# Mutating a minibinder against the PLEKHN1 PH domain

The target is the PH domain of human pleckstrin homology domain-containing family N member 1.

Target sequence: AVCASRVKLQHLPAQEQWDRLLVLYPTSLAIFSEELDGLCFKGELPLRAVHINLEEKEKQIRSFLIEGPLINTIRVVCASYEDYGHWLLCLRAVTHRE

Starting binder: GKAVDELLFAGPFTDKSGKKYAFLIYIFESLDKNGNIKYSYELEMYSRDPKTKKKEKTIENFNSFKELSDFIKSNFINKKKYEKALEYVKKSQ

A model of the two together, with the target as the first chain:
């Protein structure tokens, strides 16, 4: 994995946030929940099917948006600004979006 | 009630007409008449209108995993992808 951290995921416009382990692979984002007996797979997003939106107002709450043609926008809220900064660096490294 | 879990699968899942979808599946928990745990499901199917490019969402509700599974099997053609998704939904219970 390129990076991983605990985040809160929000499927906009819903208000509910879900505690998840978000894992970045070179070609996809994987979503897990941490259970007593290990990780439980909760979803996957191919990086080619999404793009990352870094609006300034989202930075103030340590978040970035995942957007795509087939999904509602997902807000990823990081646990710290350190995690947030690491995510931005890692996402830039794997998305050769040119 | 309030969902106890959610799973997101970007797919794409292809229906019989060739239209492509992503799935967001919510799992709900309740009690039956005997006090046993009962699960129900909301399947949100996201797509885009091919002409207008507008995002669309269709919602179906099911009172059992079998009903959810049967619905998906009868409406979608990418068997390998949707069976894997259904496997993960079942494991989340």
């Amino acid at each position: 994995a390129v990076c991983a951290s605990r985040v809160k995921l929000q499927h906009l416009p819903a208000q509910e946030q879900w505690d998840r382990l978000l894992v970045l692979y070179p070609t996809s984002l994987a979503i897990f929940s941490e259970e007593l007996d290990g990780l439980c797979f909760k979803g996957e997003l191919p990086l080619r099917a999404v793009h990352i939106n870094l609006e300034e107002k989202e930075k103030q709450i340590r978040s970035f948006l995942i957007e795509g043609p087939l999904i509602n926008t997902i807000r990823v809220v990081c646990a710290s600004y350190e995690d947030y900064g690491h995510w931005l660096l890692c996402l830039r490294a794997v998305t050769h979006r040119e | 009630g309030k969902a106890v879990d959610e799973l997101l699968f970007a797919g794409p899942f292809t229906d019989k007409s060739g239209k492509k979808y992503a799935f967001l599946i919510y799992i709900f928990e309740s009690l039956d008449k005997n006090g046993n745990i009962k699960y129900s499901y909301e399947l949100e199917m996201y797509s885009r209108d091919p002409k207008t490019k507008k995002k669309e969402k269709t919602i179906e509700n099911f009172n059992s995993f079998k009903e959810l599974s049967d619905f998906i099997k009868s409406n979608f053609i990418n068997k390998k992808k949707y069976e894997k998704a259904l496997e993960y939904v079942k494991k989340s219970q």

All structures and outcomes here come from computation, and none has been measured.

## Step 1

In the computational model, does changing binder Lys55 to Arg tighten or loosen the complex?

Prediction: It loosens the complex. In strand 5, both side chains hydrogen-bond to the backbone of target Gly68 and Ile71 and rest against Pro69, so the contacts do not explain the decline. The starting binder remains the running best.

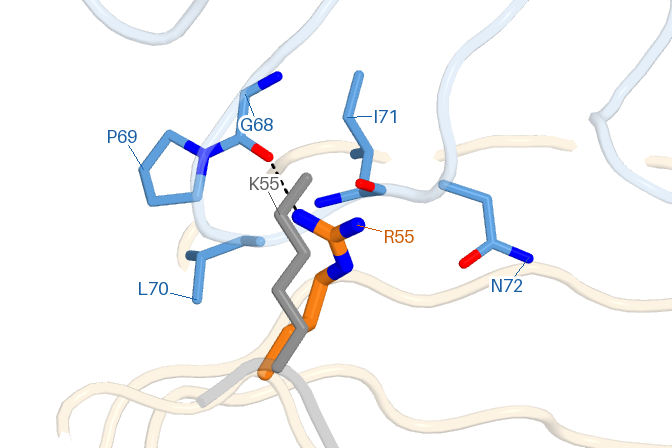
Lys55 to Arg, with the old side chain gray, the new one orange and target residues Gly68 through Asn72 blue. In every panel, a dashed line is a polar contact in that particular model; the description keeps to bonds found in a majority of the models.

## Step 2

Is predicted binding preserved, improved or reduced when binder Ser47 changes to Asp?

Prediction: Sharply reduced. Ser47, in strand 4, only grazes target Leu70, and with Asp the binder cannot be placed reliably. A negative charge may be costly beside that hydrophobic residue. Ser47 stays.

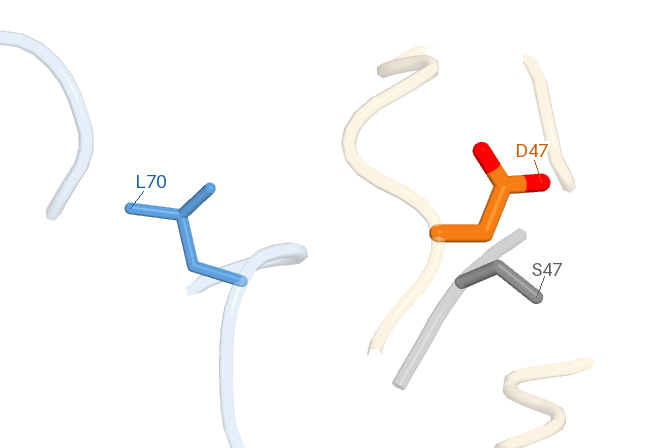
Ser47 to Asp, beside target Leu70.

## Step 3

If Asp5 to Ser went into the binder, would the modelled complex be more or less stable?

Prediction: About equally stable. Asp5, in strand 1, forms salt bridges with target Arg20 and Lys42, whereas Ser makes no lasting contact. Other contacts shift, and gains such as a salt bridge from binder Lys84 to target Glu44 may offset the losses. The mutation is not kept.

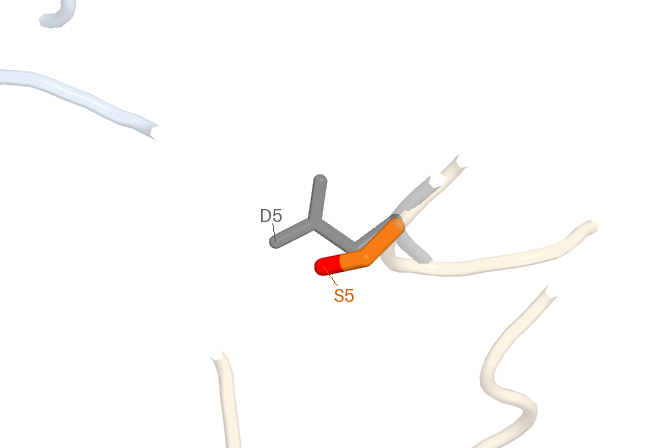
Asp5 to Ser, with the old binder overlaid on the new pose and no target residue near enough to draw.

## Step 4

If we introduced Ala3 to Leu, should we expect the binder to improve?

Prediction: No, expect a steep decline. Ala3 lies in a loop against target Trp18, and the Leu variant has no dependable binding pose. A larger, wholly nonpolar side chain may sit badly here, though there are no contacts to confirm it. Ala3 stays.

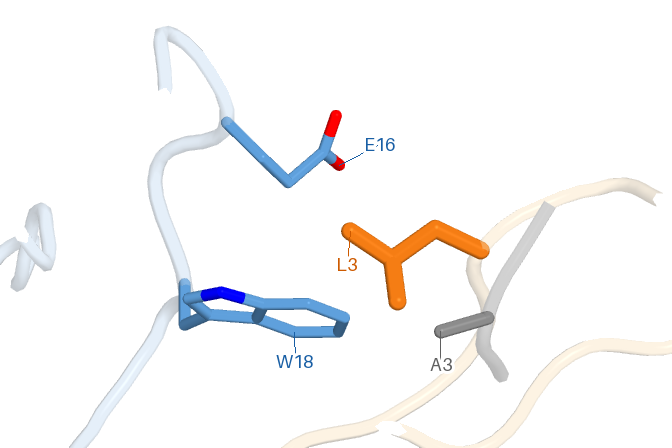
Ala3 to Leu, near target Glu16 and Trp18.

## Step 5

Do the binder mutations Tyr46 to Thr and Tyr88 to Met together sacrifice predicted binding strength?

Prediction: No, strength is preserved. In strand 4, Thr46 gives up the tyrosine's hydrogen bond and packing with target Asn72 and leans on target Leu70. In helix 2, Met88 meets target Phe41 as Tyr88 does. Binder Leu8 and Phe9 also lose some packing. Neither mutation is carried forward.

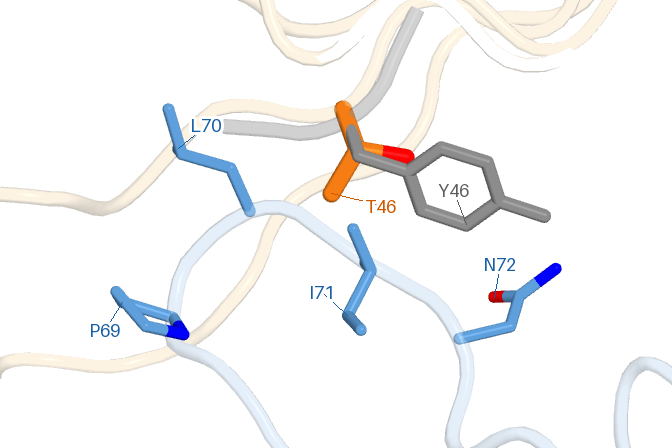
Tyr46 to Thr, alongside target Pro69 through Asn72.

## Step 6

Does changing binder Glu6 to Leu tighten or loosen the modelled complex?

Prediction: It tightens the complex. This strand 1 position loses a hydrogen bond to target His11 and a salt bridge to Arg20. It still packs against target His11 and Trp18 and keeps its backbone hydrogen bond to Arg20. Those two rings probably suit a hydrophobic neighbour better than a carboxylate, which is costly to strip of water. Leu6 joins the running best.

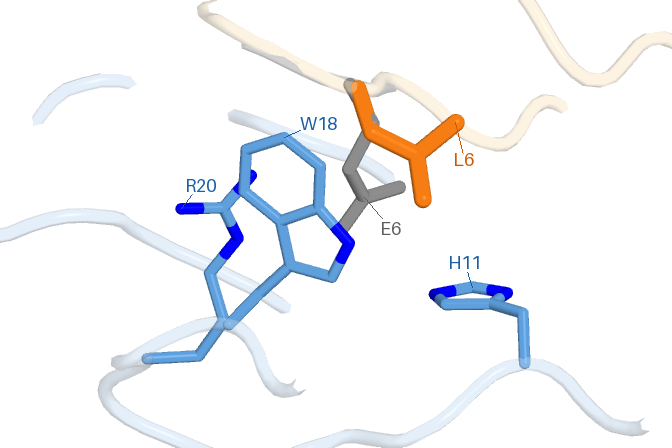
Glu6 to Leu, among target His11, Trp18 and Arg20.

## Step 7

Is computed binding preserved, improved or reduced following Ser47 to Trp in the binder?

Prediction: Preserved. Ser47 brushes target Pro69 and Leu70, and even Trp only skims Leu70. Since so large a residue is tolerated, the trouble with Asp is more likely its chemistry than its size. The running best keeps Ser47.

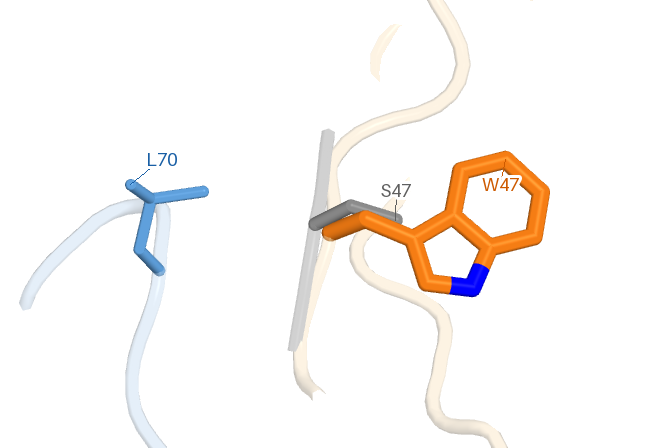
Ser47 to Trp, beside target Leu70.

## Step 8

If Leu8 to Phe and Ser92 to Ala went into the binder, would the predicted complex be more or less stable?

Prediction: About equally stable. Leu8, in strand 1, pairs its backbone with target Lys42 and touches Leu45. Phe keeps both contacts and reaches target His11, Ile71 and Ile74, while backbone pairing extends to Glu44. In helix 2, Ala92 loses the serine's hydrogen bond to target Lys42. Gain and loss may cancel, or both may be small. Neither mutation is kept.

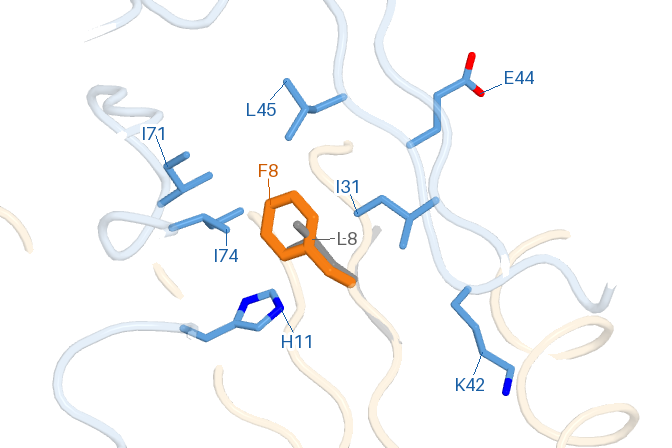
Leu8 to Phe, among target residues including His11, Lys42, Glu44, Leu45, Ile71 and Ile74.

## Step 9

Should we expect the binder to improve if we introduced Phe9 to Tyr?

Prediction: No, expect a large decline. In the running best, Phe9 of strand 1 makes only glancing contact with target Phe41, while Tyr packs against it. That closer contact does not explain the result, although the added hydroxyl may be unwelcome in nonpolar surroundings. Phe9 stays.

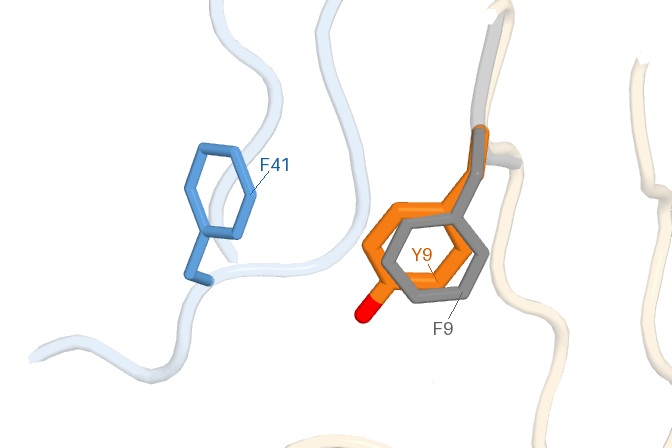
Phe9 to Tyr, next to target Phe41.

## Step 10

Does combining Leu6 to Val with Lys55 to Arg sacrifice the binder's predicted affinity?

Prediction: No, affinity improves. Val6 retains the packing against target His11 and Trp18 and the backbone hydrogen bond to Arg20. Arg55 keeps the lysine's contacts and adds packing against target Ile71. Valine's preference for strands may help, especially as Arg55 alone was unfavorable in the starting binder, but neither mutation is tested separately in this background. Both enter the running best.

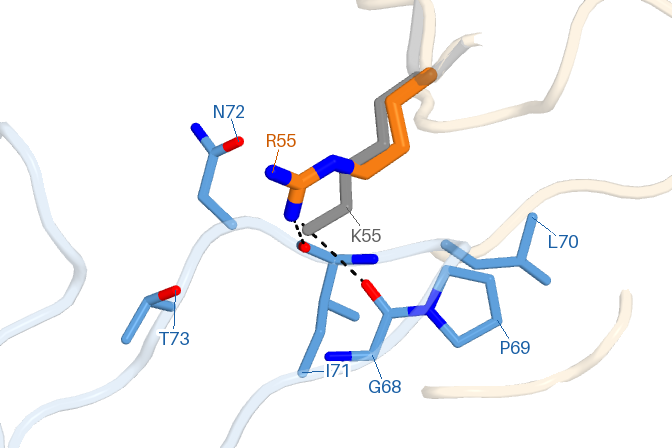
Lys55 to Arg, alongside target Gly68 through Thr73.

## Step 11

In the model, does changing binder Arg55 to Pro tighten or loosen the complex?

Prediction: Neither; it is about as tight as before. Pro loses the hydrogen bonds to the backbone of target Gly68 and Ile71 and the packing against Pro69 and Ile71. Binder Tyr46 also loses its hydrogen bond to target Asn72, while binder Leu8 gains contact with target Ile74. These hydrogen bonds therefore seem dispensable. The running best retains Arg55.

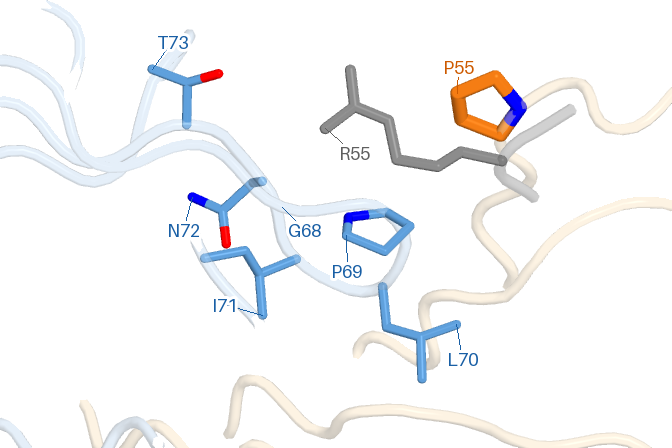
Arg55 to Pro, alongside target Gly68 through Thr73.

## Step 12

Is modelled binding preserved, improved or reduced following Ala3 to Asn in the binder?

Prediction: Preserved. Asn stays against target Trp18 and adds a hydrogen bond to target Glu16, while binder Tyr26 parts from Trp18. Asn and Leu are similar in size, so bulk alone is unlikely to explain the decline with Leu. Ala3 remains.

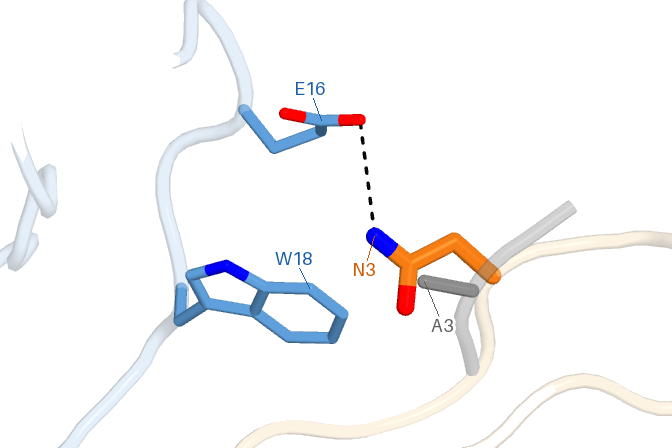
Ala3 to Asn, near target Glu16 and Trp18.

## Step 13

With Leu24 to Phe in the binder, would the computed complex be more or less stable?

Prediction: Much less stable. Leu24, in strand 3, rests on target His11. Phe keeps that contact and reaches target Ile71, but binder Leu8 loses touch with His11. The larger ring may crowd this closely fitted patch. Leu24 stays.

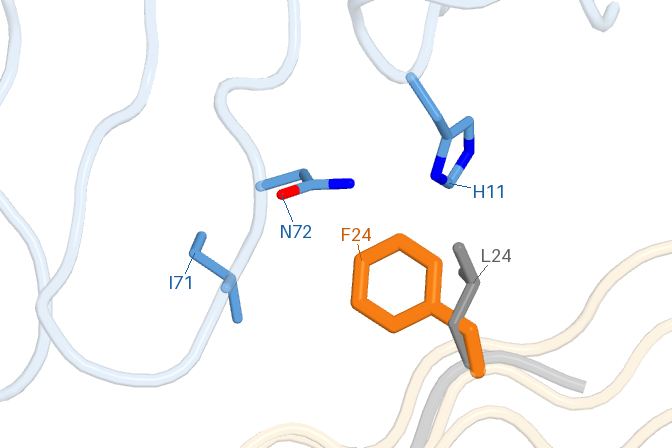
Leu24 to Phe, with target His11, Ile71 and Asn72.

## Step 14

If we introduced Tyr88 to Gly, should we expect a better binder?

Prediction: Yes, improvement is expected. Tyr88 lies against target Phe41, whereas Gly scarcely reaches Cys40 and Phe41. Binder Phe9 now packs against target Lys42 and Gly43, and binder Leu8 against target Ile74. Binder Ala3 and Tyr26 leave target Trp18, and binder Arg55 loses its hydrogen bond to target Gly68. Removing the ring may let strand 1 settle more closely against the target. Gly88 joins the running best.

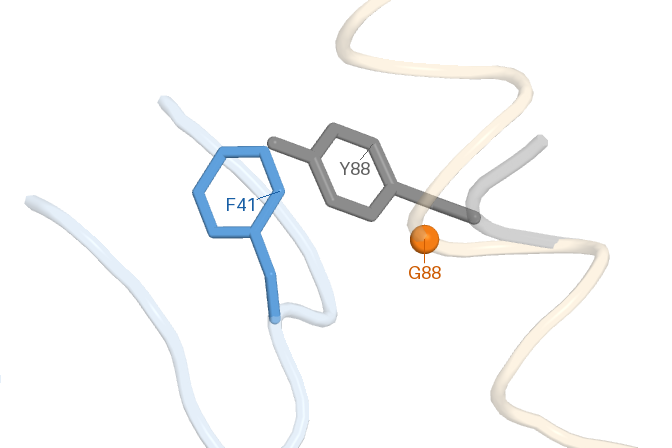
Tyr88 to Gly, next to target Phe41.

## Step 15

Do Lys84 to Arg and Ser92 to Gly, both in the binder's helix 2, sacrifice expected binding strength?

Prediction: No, strength is preserved. Arg84 carries the same charge as Lys and keeps the salt bridge to target Glu44 and the contact with Phe41. Gly92 loses the hydrogen bond to target Lys42, again suggesting that this bond is not essential. Neither mutation is adopted.

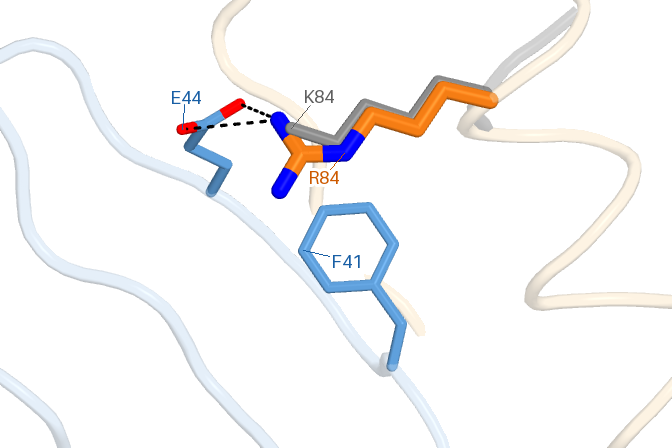
Lys84 to Arg, with target Phe41 and Glu44.

## Step 16

Does changing binder Phe9 to Asn tighten or loosen the predicted complex?

Prediction: It loosens the complex greatly. Phe9 lies across target Phe41, Lys42 and Gly43, while Asn makes only faint contact with Phe41 and Glu44. Taken with the Tyr result, this suggests that the position suits a nonpolar ring. Phe9 stays.

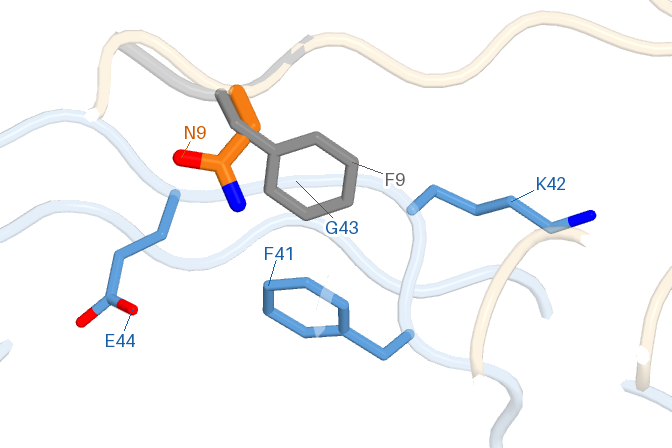
Phe9 to Asn, alongside target Phe41 through Glu44.

## What does this target want from a binder?

The overall best design carries Glu6 to Val, Lys55 to Arg and Tyr88 to Gly. It is predicted to bind far better than the starting binder, and its interface is modelled with confidence.

Final binder: GKAVDVLLFAGPFTDKSGKKYAFLIYIFESLDKNGNIKYSYELEMYSRDPKTKKREKTIENFNSFKELSDFIKSNFINKKKYEKALEGVKKSQ

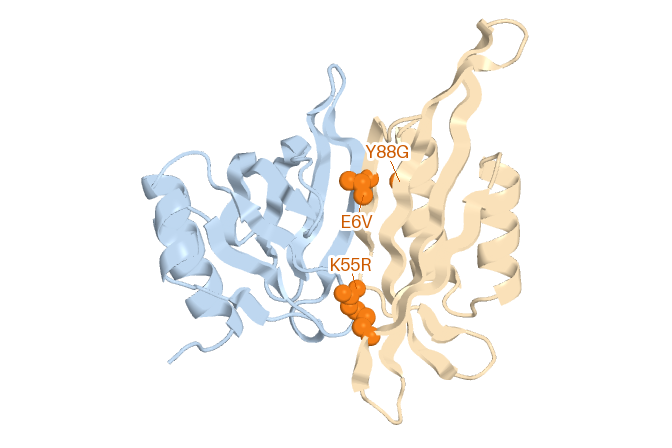
The final complex, with the target pale blue, the binder pale orange and the side chains that differ from the start as orange spheres.

The predictions favor an interface built on binder strand 1 and the adjoining loop, where Leu8 and Ala10 pair with the backbone of the target strand holding Lys42 and Glu44. They favor an aliphatic side chain at binder position 6 against target His11 and Trp18, Phe at position 9 over target Phe41 through Gly43, and Leu at position 24 beside target His11. Gly is preferred to Tyr at binder position 88, perhaps because it leaves room.

Polar contacts from binder positions 5, 46, 55 and 92 appear more negotiable, and extra contacts alone do not ensure better predicted binding. The binder changes to avoid are Tyr or Asn at position 9, Phe at 24, Asp at 47 and Leu at 3.